Scientist: The target is an exonuclease from the Asgard group, possibly a single domain of it, and the binder is a nanobody.

The target sequence is: MPTLSESLKNIYVVLHNVHSASKTVETAQVVYGLGFSNFVVSKAEGSAAQAGVPDANRLAMKMKQNFMVLPDLKDVLEVLNIERPLLITSPVLTKERLDLNQLFERTKSEERIAIILSGSNSSFSRKEMDLGECRSLEARVDIGPAGTAAIILYALSMKE

The starting nanobody is: QVQLVESGGGLAKPGGSLRLSCVATGTISRLKNMGWYRQAPGKDRELVAEINDKGTTKYADSVKGRFTISRDDAKNAVYLQMSDLKSEDTAVYYCNIEFRFRHRGRPAFIFYWGQGTRVTVSS

Where do they meet?

Colleague: Along the target strand from Asn66 to Leu70, flanked by helices carrying Asn57 and Met61 on one side and Asp75, Glu78 and Val79 on the other. The nanobody's CDR3 loop pairs with that strand through backbone hydrogen bonds. Numbering runs sequentially along each chain, without an antibody scheme. All structures and binding outcomes here are computed, with no experiments behind them.

Scientist: Round one combines p.Asp53Glu, p.Pro107Leu, p.Ile110Leu and p.Phe111Asn. In the binder, Asp53 in CDR2 has no lasting contact. In CDR3, Pro107 grazes target Pro71, Ile110 rests on target Met68, and Phe111 lies against target Ala60 and Met61 while pairing with the Phe67 backbone. Which way does binding change, if at all?

Colleague: Upward: predicted binding improves, so this becomes the parent, the design that further substitutions build on. Asn111 keeps the backbone pairing and Met61 contact and adds a hydrogen bond to target Asn57. The other three positions behave as before. Binder Asn96 now reaches target Met61, while binder His103 and Arg104 lose polar links to target Asp75. The new bond may help, but no single substitution can take the credit.

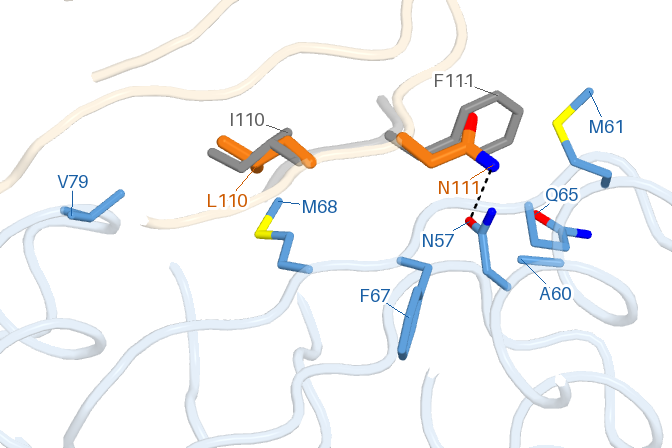
Binder p.Phe111Asn and p.Ile110Leu, with old side chains gray, new ones orange, and target residues including Asn57, Met61 and Met68 blue. Here and below, any dashes link polar atoms that lie close in one sampled model; the text counts only contacts that most of the models share.

Scientist: Round two is p.Asn111Tyr, replacing that partner of target Asn57 and Met61. Good idea or bad idea for binding?

Colleague: Neither, really. Predicted binding holds steady, and the parent keeps Asn111. Tyrosine gives up the Asn57 bond, lies against target Ala60 and Met61, and preserves the backbone pairing. Aromatic packing and a polar bond seem to be comparable options here.

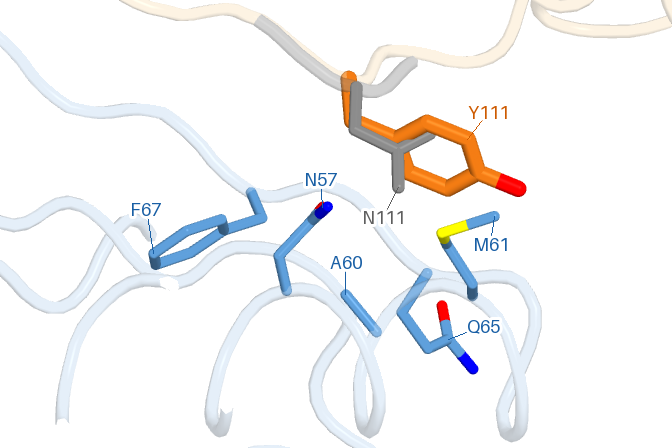
Binder p.Asn111Tyr beside target Asn57, Ala60, Met61 and Phe67.

Scientist: Binder Asn96, at the base of CDR3, leans on target Met61. In what direction, if any, would p.Asn96Leu move binding?

Colleague: Steeply downward in the prediction, so Asn96 stays. Leucine only brushes Met61. Despite some gains elsewhere, binder Phe101 loses target Val79, and binder His103 loses its packing against target Asp75 and its hydrogen bond to Glu78. Asparagine may help set the loop's position in a way leucine cannot.

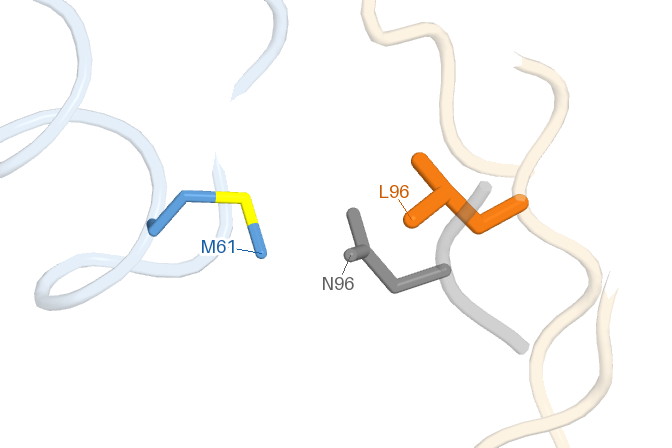
Binder p.Asn96Leu next to target Met61.

Scientist: Round four is p.Tyr112Lys, where the CDR3 tyrosine lies across target Asn66 and Met68. Is that an improvement or a regression over the parent?

Colleague: A predicted improvement, and it becomes the new parent. Lys112 itself hardly reaches Asn66. Binder Glu98 gains a hydrogen bond to target Asn57, while binder Asn111 lets go of target Met61. The benefit may be indirect, with the loop settling differently once the ring is gone.

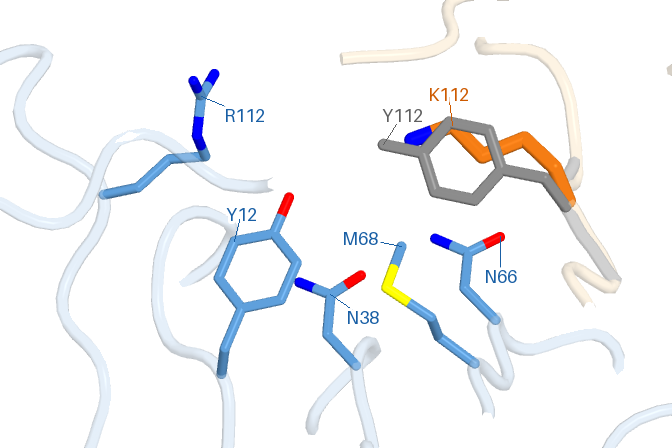
Binder p.Tyr112Lys with target Tyr12, Asn66 and Met68.

Scientist: Binder Ala108, also in CDR3, sits against target Leu70. What's the binding verdict on p.Ala108Gly?

Colleague: Favorable: stronger modelled binding, and Gly108 joins the parent. It only skims target Val69 and Leu70, so added contact doesn't explain the gain. Glycine's backbone freedom may ease the neighboring strand pairing.

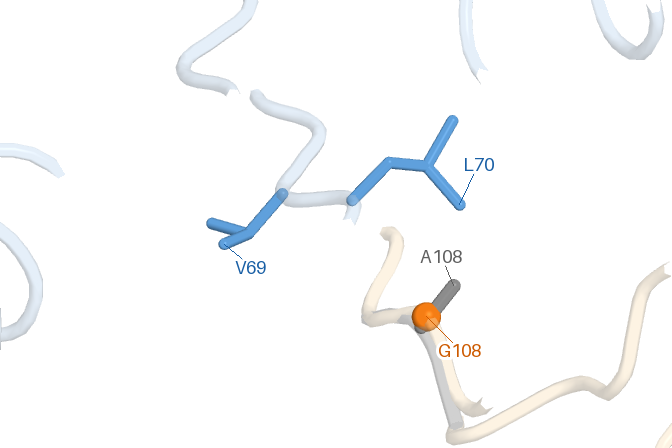
Binder p.Ala108Gly beside target Val69 and Leu70.

Scientist: Round six is p.Lys112Tyr, putting the ring back where lysine grazes target Asn66. My claim is that variant and parent bind about equally. True or false?

Colleague: False; the variant is predicted to bind worse, and Lys112 stays. Tyrosine makes fuller contact with Asn66, yet lysine comes out ahead with either alanine or glycine at binder position 108. More contact apparently need not mean a better fit.

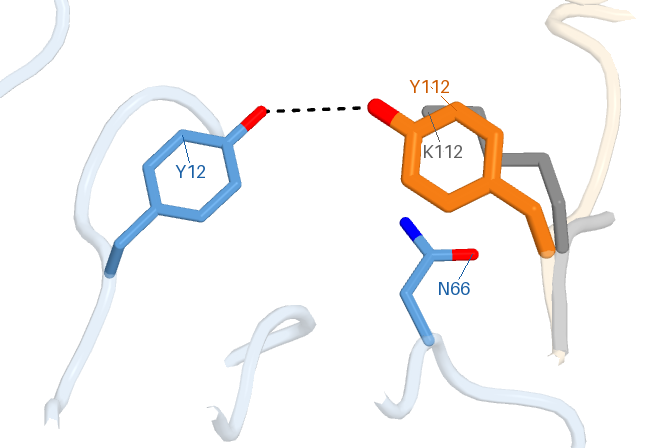
Binder p.Lys112Tyr near target Tyr12 and Asn66.

Scientist: Round seven combines p.Lys32Leu, p.Arg100Thr, p.Asn111Phe and p.Lys112Tyr. Binder Lys32 in CDR1 and Arg100 in CDR3 have no stable target partners. Asn111 bonds to target Asn57 and Phe67, and Lys112 grazes target Asn66. What is the direction of any change?

Colleague: Downward: computed binding deteriorates sharply, and the parent stands. Phe111 keeps the backbone pairing but trades the Asn57 bond for packing against target Ala60 and Met61. Tyr112 rests on Asn66 and hydrogen-bonds to target Tyr12, while binder Asn96 loses Met61. Tyrosine probably explains part of the drop, given its effect alone, but the rest can't be assigned.

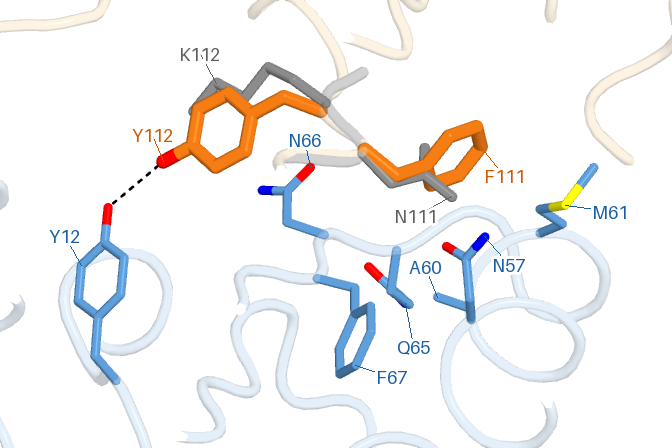
Binder p.Asn111Phe and p.Lys112Tyr among target Tyr12, Asn57, Ala60, Met61 and Asn66.

Scientist: Binder Arg104 in CDR3 forms a salt bridge with target Glu78. How about p.Arg104Lys, good idea or bad?

Colleague: Neither; expected binding is about the same, and the parent keeps arginine. Lysine makes the same salt bridge, suggesting that either positive side chain suits this acidic spot.

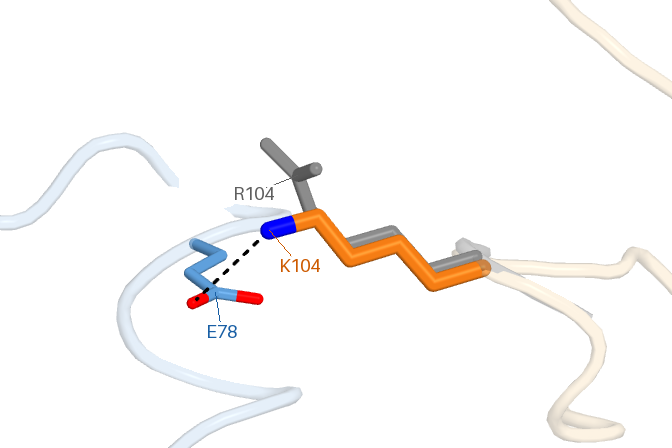
Binder p.Arg104Lys facing target Glu78.

Scientist: Round nine brings p.Arg106Tyr, p.Phe109Leu, p.Leu110Ile and p.Lys112Arg, all in CDR3. Arg106 lies against target Pro71 and forms a salt bridge with target Asp75. Phe109 nestles among target Asn57, Phe67 and Val69, pairing with the Val69 backbone. Leu110 covers target Met68, and Lys112 brushes target Asn66. Where, if anywhere, does binding move?

Colleague: Far downward, by prediction, so none is kept. Tyr106 retains Pro71 but loses the salt bridge, and Leu109 holds only Val69. Ile110 still covers Met68, and binder Arg112 leans on Asn66. The binder's framework also gains contacts with target Met61 and Lys62. The lost charge pair and aromatic packing are plausible causes, though neither is isolated.

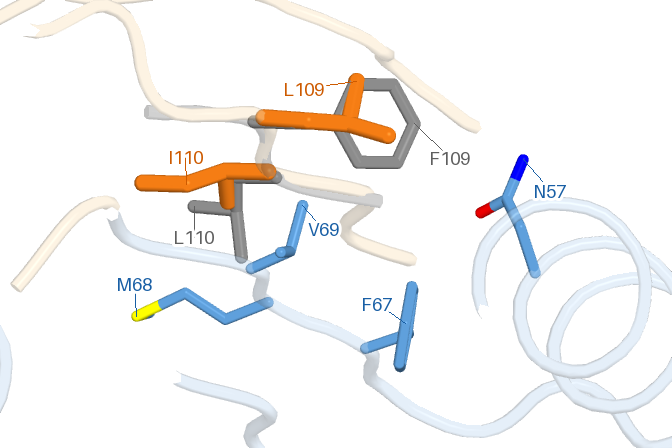
Binder p.Phe109Leu and p.Leu110Ile with target Asn57, Phe67, Met68 and Val69.

Scientist: Round ten, p.Phe109Pro, changes only that phenylalanine, with its ring contacts and backbone pairing to target Val69. Improvement or regression?

Colleague: A large predicted regression, so Phe109 remains. The variant can't be placed reliably on the target, which leaves its contacts unknown. Proline lacks both the aromatic ring and a backbone amide hydrogen, so it probably disrupts packing and strand pairing together.

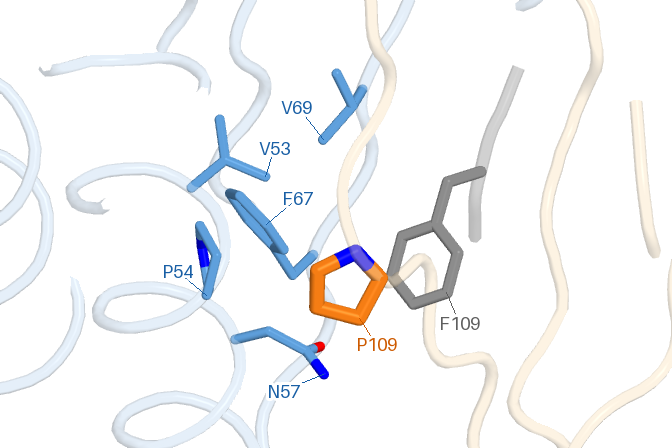
Binder p.Phe109Pro, overlaid on the parent's pose, near target Asn57, Phe67 and Val69.

Scientist: Next is p.Gly108Asn, where glycine skims target Val69 and Leu70. What's the verdict?

Colleague: Unfavorable: much weaker predicted binding, and the parent keeps glycine. Asparagine sits against Leu70, as alanine does. Both trail glycine, which suggests that a side chain here crowds the interface or restricts a useful backbone shape.

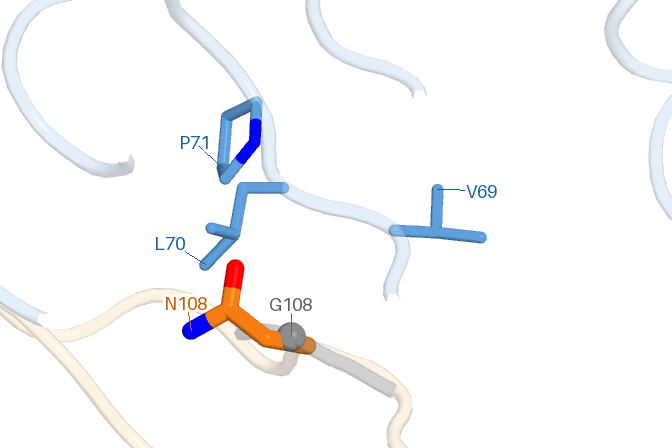
Binder p.Gly108Asn beside target Val69, Leu70 and Pro71.

Scientist: Binder Glu98 in CDR3 hydrogen-bonds to target Asn57. True or false: the p.Glu98Asn variant and the parent bind about equally?

Colleague: True, about equally in the prediction, and Glu98 stays. Asn98 keeps the hydrogen bond, and binder Asn111 adds packing against Asn57. The negative charge appears dispensable.

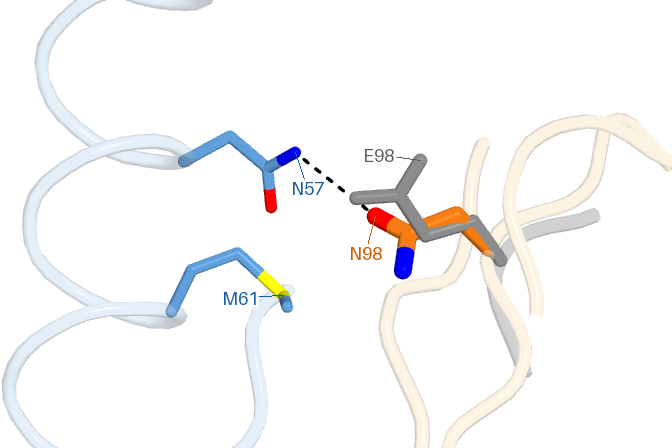
Binder p.Glu98Asn near target Asn57 and Met61.

Scientist: Round thirteen combines p.Asn96Asp, p.Leu107Phe, p.Phe109Leu and p.Leu110Phe. In the parent, Asn96 rests on target Met61, Leu107 grazes target Pro71, Phe109 meets target Asn57, Phe67 and Val69, and Leu110 covers target Met68. Which way does binding go, if either?

Colleague: Downward: modelled binding deteriorates greatly, and the parent is unchanged. Asp96 scarcely reaches Met61, Phe107 still only grazes Pro71, and Leu109 again holds just Val69, although Phe110 spans Phe67 and Met68. Thinner packing at binder positions 96 and 109 could be responsible, but the four effects can't be separated.

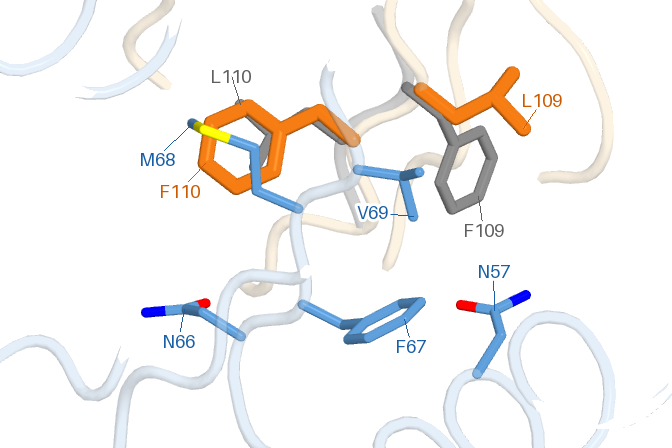
Binder p.Phe109Leu and p.Leu110Phe with target Asn57, Phe67, Met68 and Val69.

Scientist: Round fourteen is p.Asn96Glu alone, again replacing the asparagine against target Met61. Good idea or bad?

Colleague: Bad idea; predicted binding drops, and Asn96 is retained. Glutamate still lies against Met61, so the contacts don't account for it. Since leucine also does worse, the position may prefer something compact, polar and uncharged.

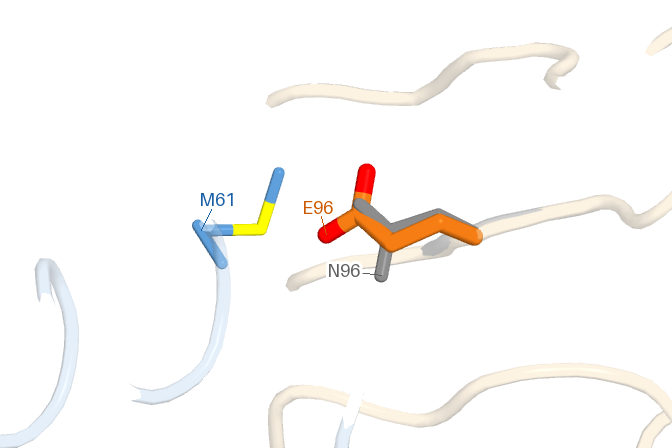
Binder p.Asn96Glu next to target Met61.

Scientist: And p.Glu98Gly, where glutamate bonds to target Asn57? In what direction, if any, would that move binding?

Colleague: Downward, by a wide predicted margin, so Glu98 is kept. Glycine has no lasting target contact, although binder framework residue Tyr37 picks up target Met61. Because asparagine is tolerated here, the missing hydrogen bond is a likely cause, perhaps along with a looser backbone.

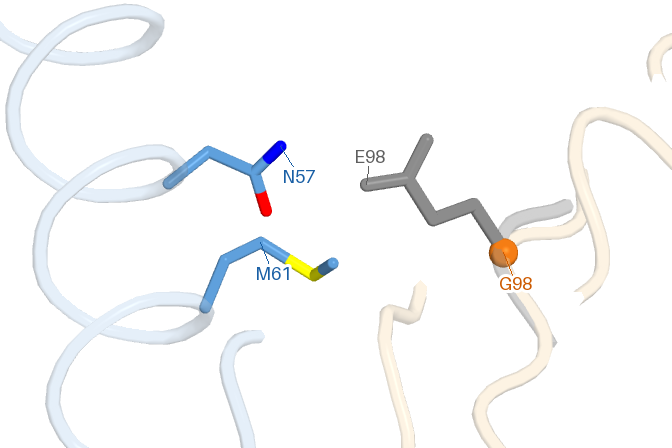
Binder p.Glu98Gly near target Asn57 and Met61.

Scientist: Which design comes out best overall?

Colleague: The parent from round five, carrying p.Asp53Glu, p.Pro107Leu, p.Ala108Gly, p.Ile110Leu, p.Phe111Asn and p.Tyr112Lys. It is predicted to bind far better than the starting nanobody, with a confidently modelled interface.

Its sequence is: QVQLVESGGGLAKPGGSLRLSCVATGTISRLKNMGWYRQAPGKDRELVAEINEKGTTKYADSVKGRFTISRDDAKNAVYLQMSDLKSEDTAVYYCNIEFRFRHRGRLGFLNKWGQGTRVTVSS

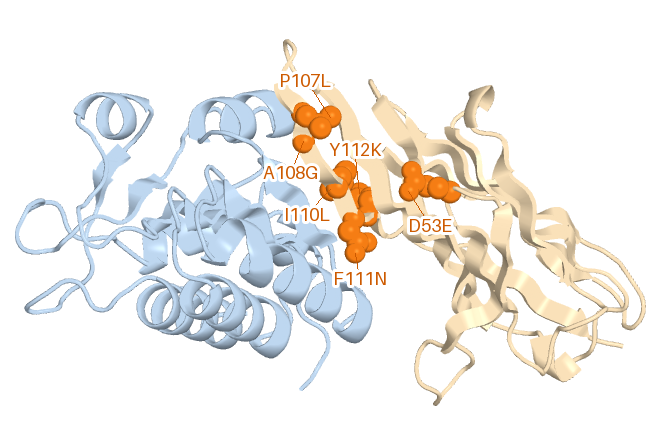
The whole final complex, with the target pale blue, the binder pale orange, and side chains that differ from the start as orange spheres.

Scientist: So what does this target want from a binder?

Colleague: The predictions favor a CDR3 that pairs with the target strand, binder position 109 with target Val69 and binder position 111 with target Phe67. They favor phenylalanine at 109 and accept asparagine or tyrosine at 111, with Leu110 covering target Met68 between them. On either side, glycine is preferred at 108 and lysine over tyrosine at 112, even though both touch the target less.

Against the helices, they favor binder Asn96 beside target Met61 and a hydrogen-bonding side chain at 98, glutamate or asparagine, for target Asn57. Positive residues at binder 104 and 106 meet target Glu78 and Asp75, with arginine or lysine serving at 104. Binder Phe101 and His103 against target Val79, and framework Trp113 against target Met61, Lys64 and Gln65, also carry the interface, though no round varies them.

In the binder, the predictions argue against proline at 109, asparagine at 108, glycine at 98, and leucine or glutamate at 96. Leucine at 109, aspartate at 96 and an uncharged residue at 106 also deserve caution, but that evidence comes only from combined substitutions.